Scientist: How does a small helical protein grip a largely greasy surface bordered by charges and exposed backbone? That is the problem posed by this site on an exonuclease domain-containing protein from Penicillium.

The target is: MELQAAGTICAIAIDCEMVGVRNGRQALAFLSAINFLTGEVLISRYVNPSEEVLDWRYKFSGVTQGIMTSAVASGAAFRTWQEARDKLWEFMDDSTVLVGHSLQYDLEVLGISHAKVVDSAILTAETVYSSIPSTKPLTRNWGLKTLAKDFFGLEHTD

The starting minibinder is: SKEEREAREKKAAKKAAKEAIQEFAKRNNLKLNEEKMDEFLSTSDFFVVLYRLFKPEISSLLPFSDEELLRQFKNLVKILLRVAMK

The predicted pose of the binder on its target:
């Protein structure tokens, strides 16, 4: 068993952009997948939602209806979330480690169940719980913005 | 000794975190306050605790040397910074 599927990757960082659909649910609108170990971009592509979009969430997703329509028409988007899932599956198997932040939401919109995950939201929640005093309940990511802006002074130059 | 190993690990984790923050800021054309960052790293064990939680989790899944683990830790820190800057 010397050569396993030559296209599978040991660790993949995934990040999904999502849009609002009915009943407060979200649908996949953009998939980013990067070889976690090397930084090689594996997937960076729009995904046509299969449901009516009620809120494109442009400020967070970076996606408008016009952008999506254009991407679909030019062949630059996956036509369905299943197509995006199937493409991601070409790079991975059961032994692949998925890395990301709050991955349960990403895996939900991708329709994927996967056991080997490293979730930075879980790791940082445990770290913050023991290291940095909480001042307010904000969002799931409350400590990260404080850390970046207040403790490192990271700011956009634009 | 255990104490020496832990001190060495602490120093390595802080160095890796500093490098990740600097690399992320440069790559994304962000301002970075080096003095604030250095003060945080010197007064907080946040990244040391984060590394110690990350290390066994990734090691149980992939066979990395200590040097490789620190490189992958930098990549984790960059994921966190991307989320924070959204």
């Amino acid at each position: 068993m010397e050569l396993q599927a030559a296209g599978t990757i040991c660790a993949i960082a995934i990040d999904c952009e999502m849009v609002g659909v009915r009943n407060g649910r979200q649908a996949l609108a953009f998939l980013s997948a990067i070889n976690f170990l090397t930084g090689e971009v594996l997937i960076s592509r729009y995904v046509n939602p299969s449901e009516e979009v009620l809120d494109w969430r442009y400020k967070f997703s970076g996606v408008t209806q016009g952008i999506m329509t254009s991407a679909v028409a030019s062949g630059a988007a996956f036509r369905t979330w299943q197509e995006a899932r199937d493409k991601l599956w070409e790079f991975m198997d059961d032994s692949t480690v998925l890395v990301g932040h709050s991955l349960q939401y990403d895996l939900e919109v991708l329709g994927i169940s996967h056991a080997k995950v490293v979730d930075s939201a879980i790791l940082t929640a445990e770290t913050v719980y023991s290291s940095i005093p909480s001042t307010k309940p904000l969002t799931r990511n409350w400590g990260l913005k404080t850390l970046a802006k207040d403790f490192f002074g990271l700011e956009h130059t634009d | 000794s255990k104490e020496e190993r832990e001190a060495r690990e602490k120093k390595a984790a802080k160095k890796a975190a500093k490098e990740a923050i600097q690399e992320f800021a440069k790559r994304n054309n962000l301002k970075l306050n080096e003095e604030k960052m250095d003060e945080f790293l010197s007064t907080s064990d946040f990244f040391v605790v984060l590394y110690r939680l990350f290390k066994p989790e990734i090691s149980s899944l992939l066979p990395f040397s200590d040097e490789e683990l620190l490189r992958q830790f930098k990549n984790l820190v960059k994921i966190l910074l991307r989320v924070a800057m959204k």

Colleague: The structures and binding changes here are a computational model's predictions, not observations.

Scientist: What does the change L80I do, in the binder's fourth helix?

Colleague: The modelled interaction gets stronger, so this becomes the current lead. Both side chains touch target S120, T124 and L144, and isoleucine's earlier branch may fit them more snugly. Elsewhere, binder K31 gains contact with target E155, and the backbone of binder K86 hydrogen-bonds to target K145.

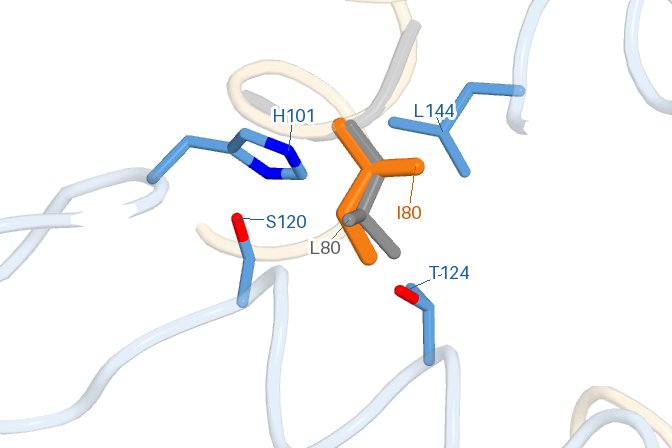
L80I beside target H101, S120, T124 and L144, with the old side chain gray, the new one orange and target residues blue. In every panel, a dashed line is a polar contact in that particular model; the discussion ignores those that don't recur across predictions.

Scientist: And F40H, in the second helix?

Colleague: Predicted affinity is lower, so F40 stays. Histidine still meets target F151 and F152, but a smaller, polar ring probably suits these oily neighbours less well. The new contacts from binder K31 and K86 also disappear.

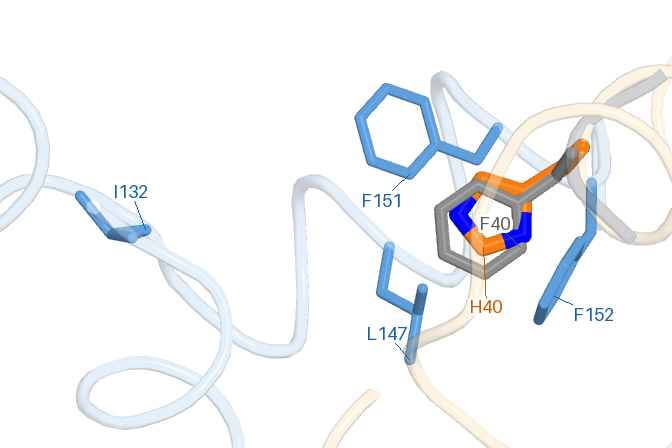
F40H with target I132, L147, F151 and F152.

Scientist: What about E57W, in the third helix?

Colleague: It is a much poorer predicted binder and is dropped. Glutamate only grazes target V117, V118 and L123. Tryptophan settles against V118, but binder F54 loses that same partner, and the K86 backbone hydrogen bond goes. The bulky, rigid ring may be crowding its neighbour.

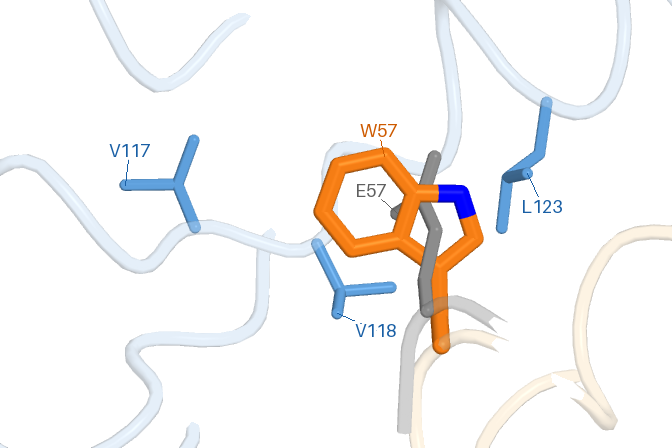
E57W near target V117, V118 and L123.

Scientist: How does L61Y fare, further along that helix?

Colleague: It outperforms the current lead in silico and replaces it. Leucine touches target V97 and K116. Tyrosine keeps both, reaches V117 and V118, and hydrogen-bonds to the V117 backbone. This step alone cannot separate the broader surface from the hydrogen bond.

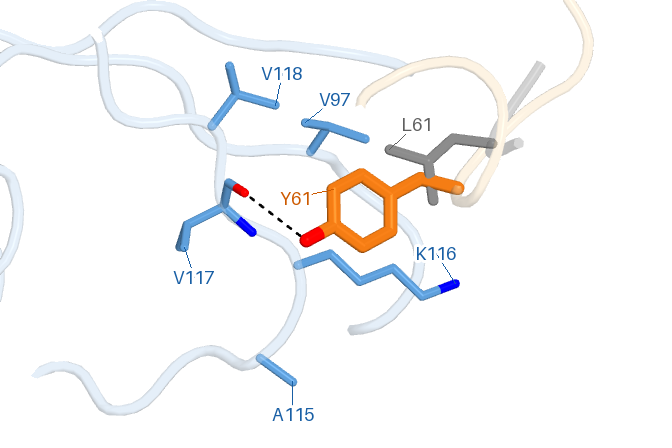
L61Y with target V97, A115, K116, V117 and V118.

Scientist: What happens with L53R and Q72A together?

Colleague: Predicted affinity is higher, and both are carried forward. In the third helix, L53 lies against target E126 and T127, whereas arginine gives up T127 and forms a salt bridge with E126. In the fourth, alanine keeps glutamine's contact with target F36 but loses target L37. Charge pairing is a plausible benefit, though neither change can be credited alone.

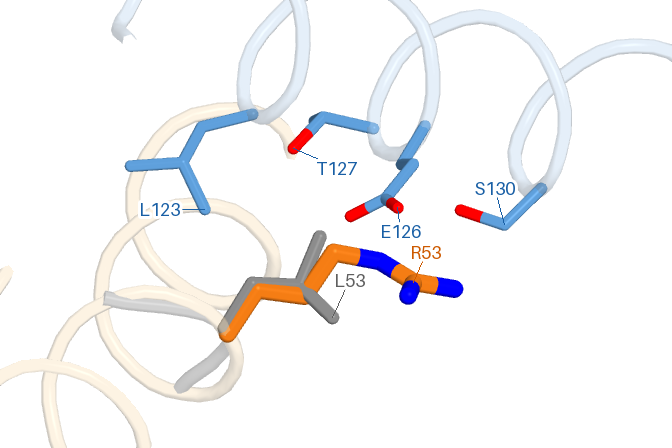
L53R with target L123, E126, T127 and S130.

Scientist: And M37L, in the binder's second helix?

Colleague: The modelled interaction is about the same, so methionine stays. Either hydrophobic side chain rests on target F152. Contacts gained elsewhere, with target G153 and L154, bring no clear advantage.

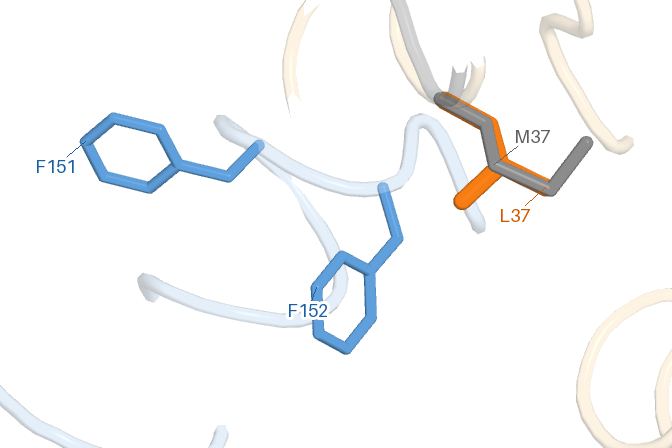
M37L beside target F151 and F152.

Scientist: What comes of pairing F46L with E68D?

Colleague: The pair underperforms in silico, and neither is kept. F46, in the third helix, spans target T127 and L147, while leucine reaches only T127. In the fourth helix, shortening E68 nearly removes its contact with target L37. Binder L50, L76 and V83 lose contacts too. The packing seems to loosen, but either change could be responsible.

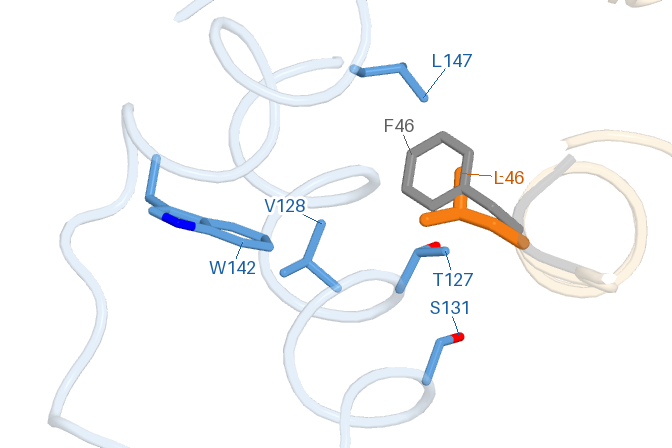
F46L with target T127, V128, S131, W142 and L147.

Scientist: How about R53K with F54L, side by side in the third helix?

Colleague: Predicted affinity is essentially unchanged, so the current lead stands. Lysine loses the salt bridge but still touches target E126, adds T127 and hydrogen-bonds to S130. F54 contacts target F36, V118 and L123, while leucine merely brushes the last two. Gains may offset losses, but the salt bridge does not look indispensable.

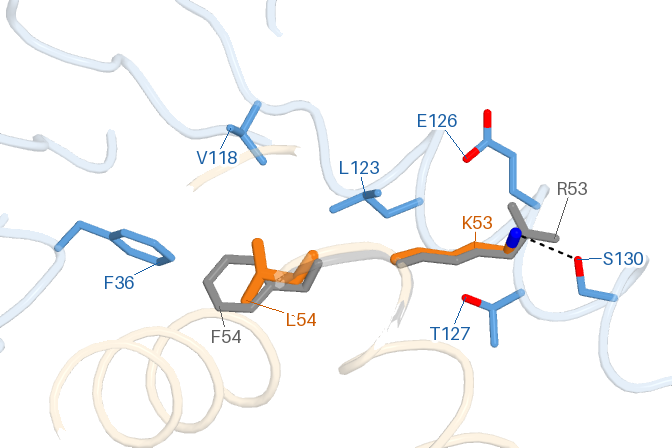
R53K and F54L with target F36, V118, L123, E126, T127 and S130.

Scientist: What does K36H do, in the second helix?

Colleague: It comes out level in silico and is not adopted. Lysine leans on target F152, whereas histidine hydrogen-bonds to the side chain and backbone of target D150. Binder M85 meanwhile loses target E155 and H156, which may cancel any benefit.

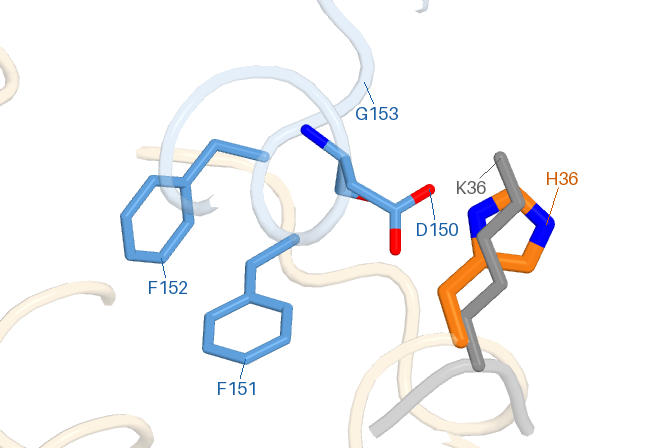
K36H with target D150, F151, F152 and G153.

Scientist: Back at binder position 57, what about E57R?

Colleague: The modelled interaction hardly moves, and E57 remains. In the current lead, glutamate touches target V118, while arginine only skims V117 and V118. Since reversing the charge is tolerated, tryptophan's trouble more likely comes from its shape than from losing the acid.

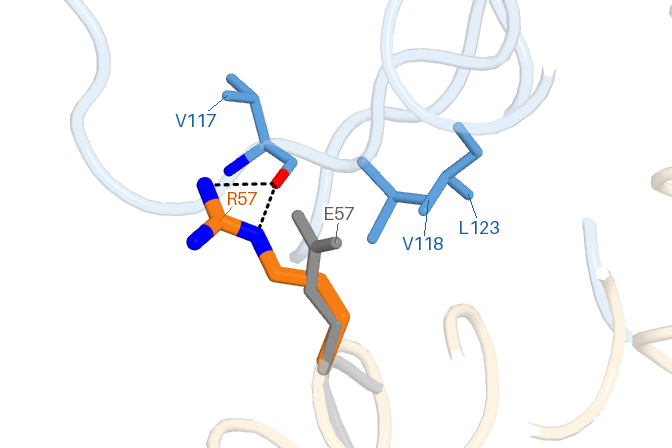
E57R near target V117, V118 and L123.

Scientist: And Y61F?

Colleague: It is an equally good predicted binder, within what can be distinguished, so tyrosine stays. Phenylalanine keeps target V97, K116 and V118 but loses the hydrogen bond to V117. That suggests the aromatic ring supplies most of the advantage over leucine.

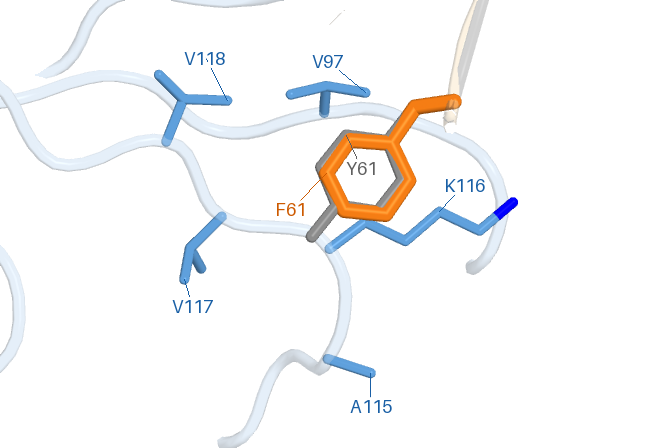
Y61F with target V97, A115, K116, V117 and V118.

Scientist: What about K31H, in the loop after the first helix?

Colleague: Predicted affinity is similar, and K31 is retained. Both residues hydrogen-bond to target E155 backbone to backbone, which probably explains why the side chain matters little.

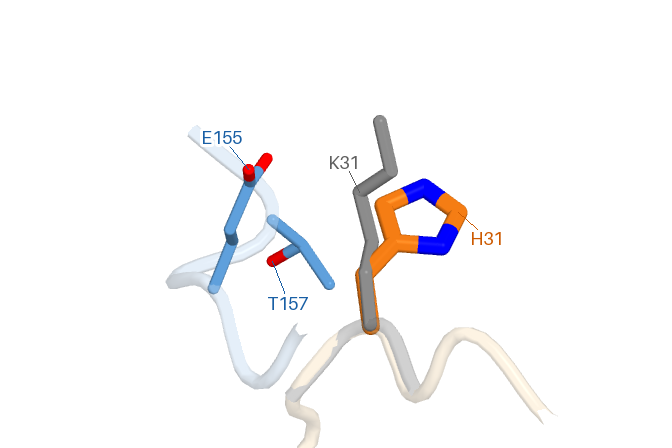
K31H beside target E155 and T157.

Scientist: How does the step combining L30I and V49T turn out?

Colleague: It roughly ties with the current lead in silico, and neither change is kept. Binder loop position 30 shifts from target E155 and H156 to F152, while threonine in the third helix keeps valine's contact with target T127. Binder K31 loses its backbone hydrogen bond, but binder I21 and L32 gain target F151. The region seems to rearrange at little net cost.

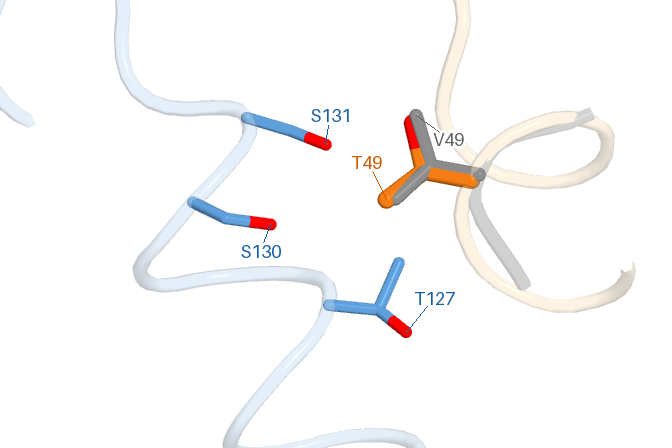
V49T with target T127, S130 and S131.

Scientist: And N29G, in that same loop?

Colleague: The modelled interaction is much the same, so N29 stays. Asparagine makes only glancing contact with target T157, and glycine hydrogen-bonds to it through the backbone. This side chain appears to contribute little.

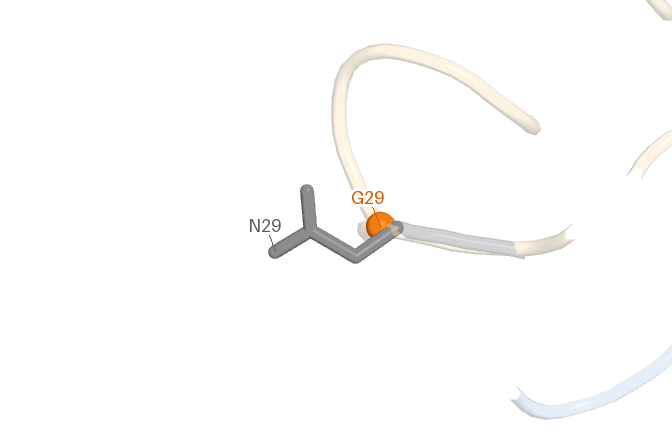
N29G, with no target residue close enough to be drawn.

Scientist: What does N75R do, in the fourth helix?

Colleague: Predicted affinity holds steady, and the change is left out. Arginine preserves asparagine's contact and backbone hydrogen bond with target F36, and adds a bond to the backbone of target T38. However, binder L76 loses F36 and binder K86 loses its salt bridge to target D15, possibly balancing the gain.

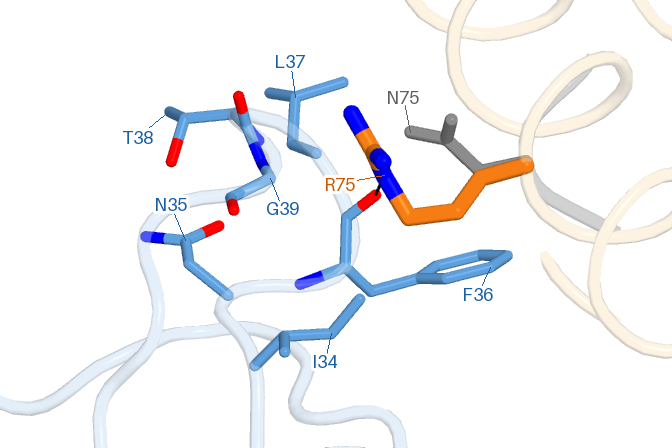
N75R with target I34, N35, F36, L37, T38 and G39.

Scientist: And L62I, in the loop after the third helix?

Colleague: It performs comparably in silico, so L62 remains. Both isomers touch target C10 and V97. Binder Y61 loses its hydrogen bond and binder F64 and E68 lose contacts, without an evident penalty.

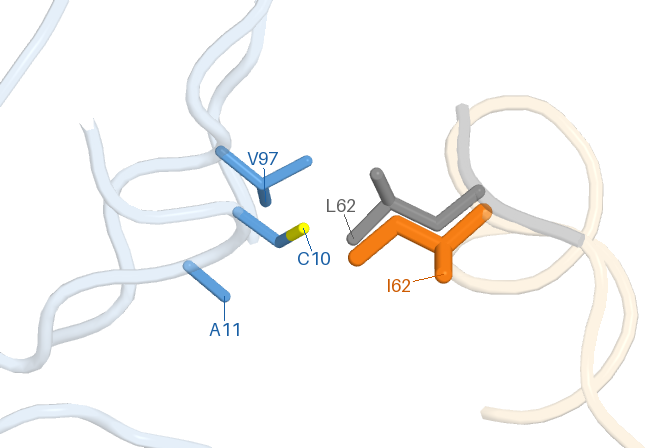
L62I beside target C10, A11 and V97.

Scientist: Which design is best overall, then?

Colleague: The one carrying L80I, L61Y, L53R and Q72A. It is a far better predicted binder than the start, with a confidently modelled interface.

Its sequence is: SKEEREAREKKAAKKAAKEAIQEFAKRNNLKLNEEKMDEFLSTSDFFVVLYRRFKPEISSYLPFSDEELLRAFKNLVKIILRVAMK

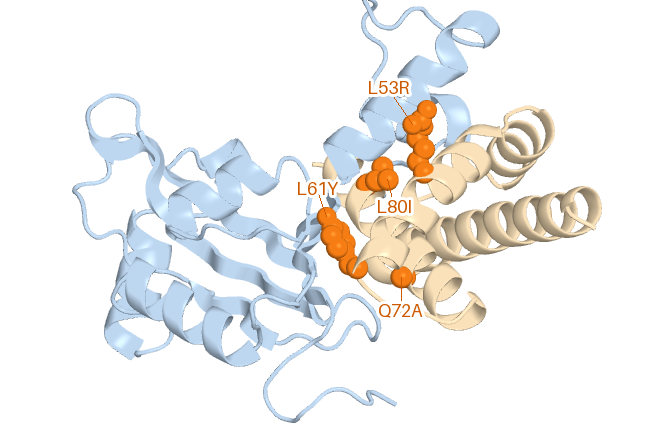
The final complex, with the target pale blue, the binder pale orange and side chains that differ from the start as orange spheres.

Scientist: So what does this target want from a binder?

Colleague: The predictions favor closely fitted hydrophobic side chains. Target L147, F151 and F152 form a patch served by binder F40 and F46, with I21, M37, F47 and L81 also surrounding F152. Binder position 80 prefers isoleucine to leucine against target S120, T124 and L144. Position 61 favors an aromatic ring across target V97, K116 and V118, with the hydroxyl optional.

Around the edges, binder R53 pairs with target E126, though its modelled gain comes only together with A72. Binder R82 and K86 meet target D15, and K86 also meets E17, but neither position is varied here. The loop around binder position 31 relies partly on backbone bonds and accepts several substitutions.

The predictions argue against histidine at binder position 40, shortening positions 46 and 68 together, and especially tryptophan at 57. Extra hydrogen bonds at the rim bring no clear predicted gain here, so the fit of the hydrophobic contacts deserves attention first.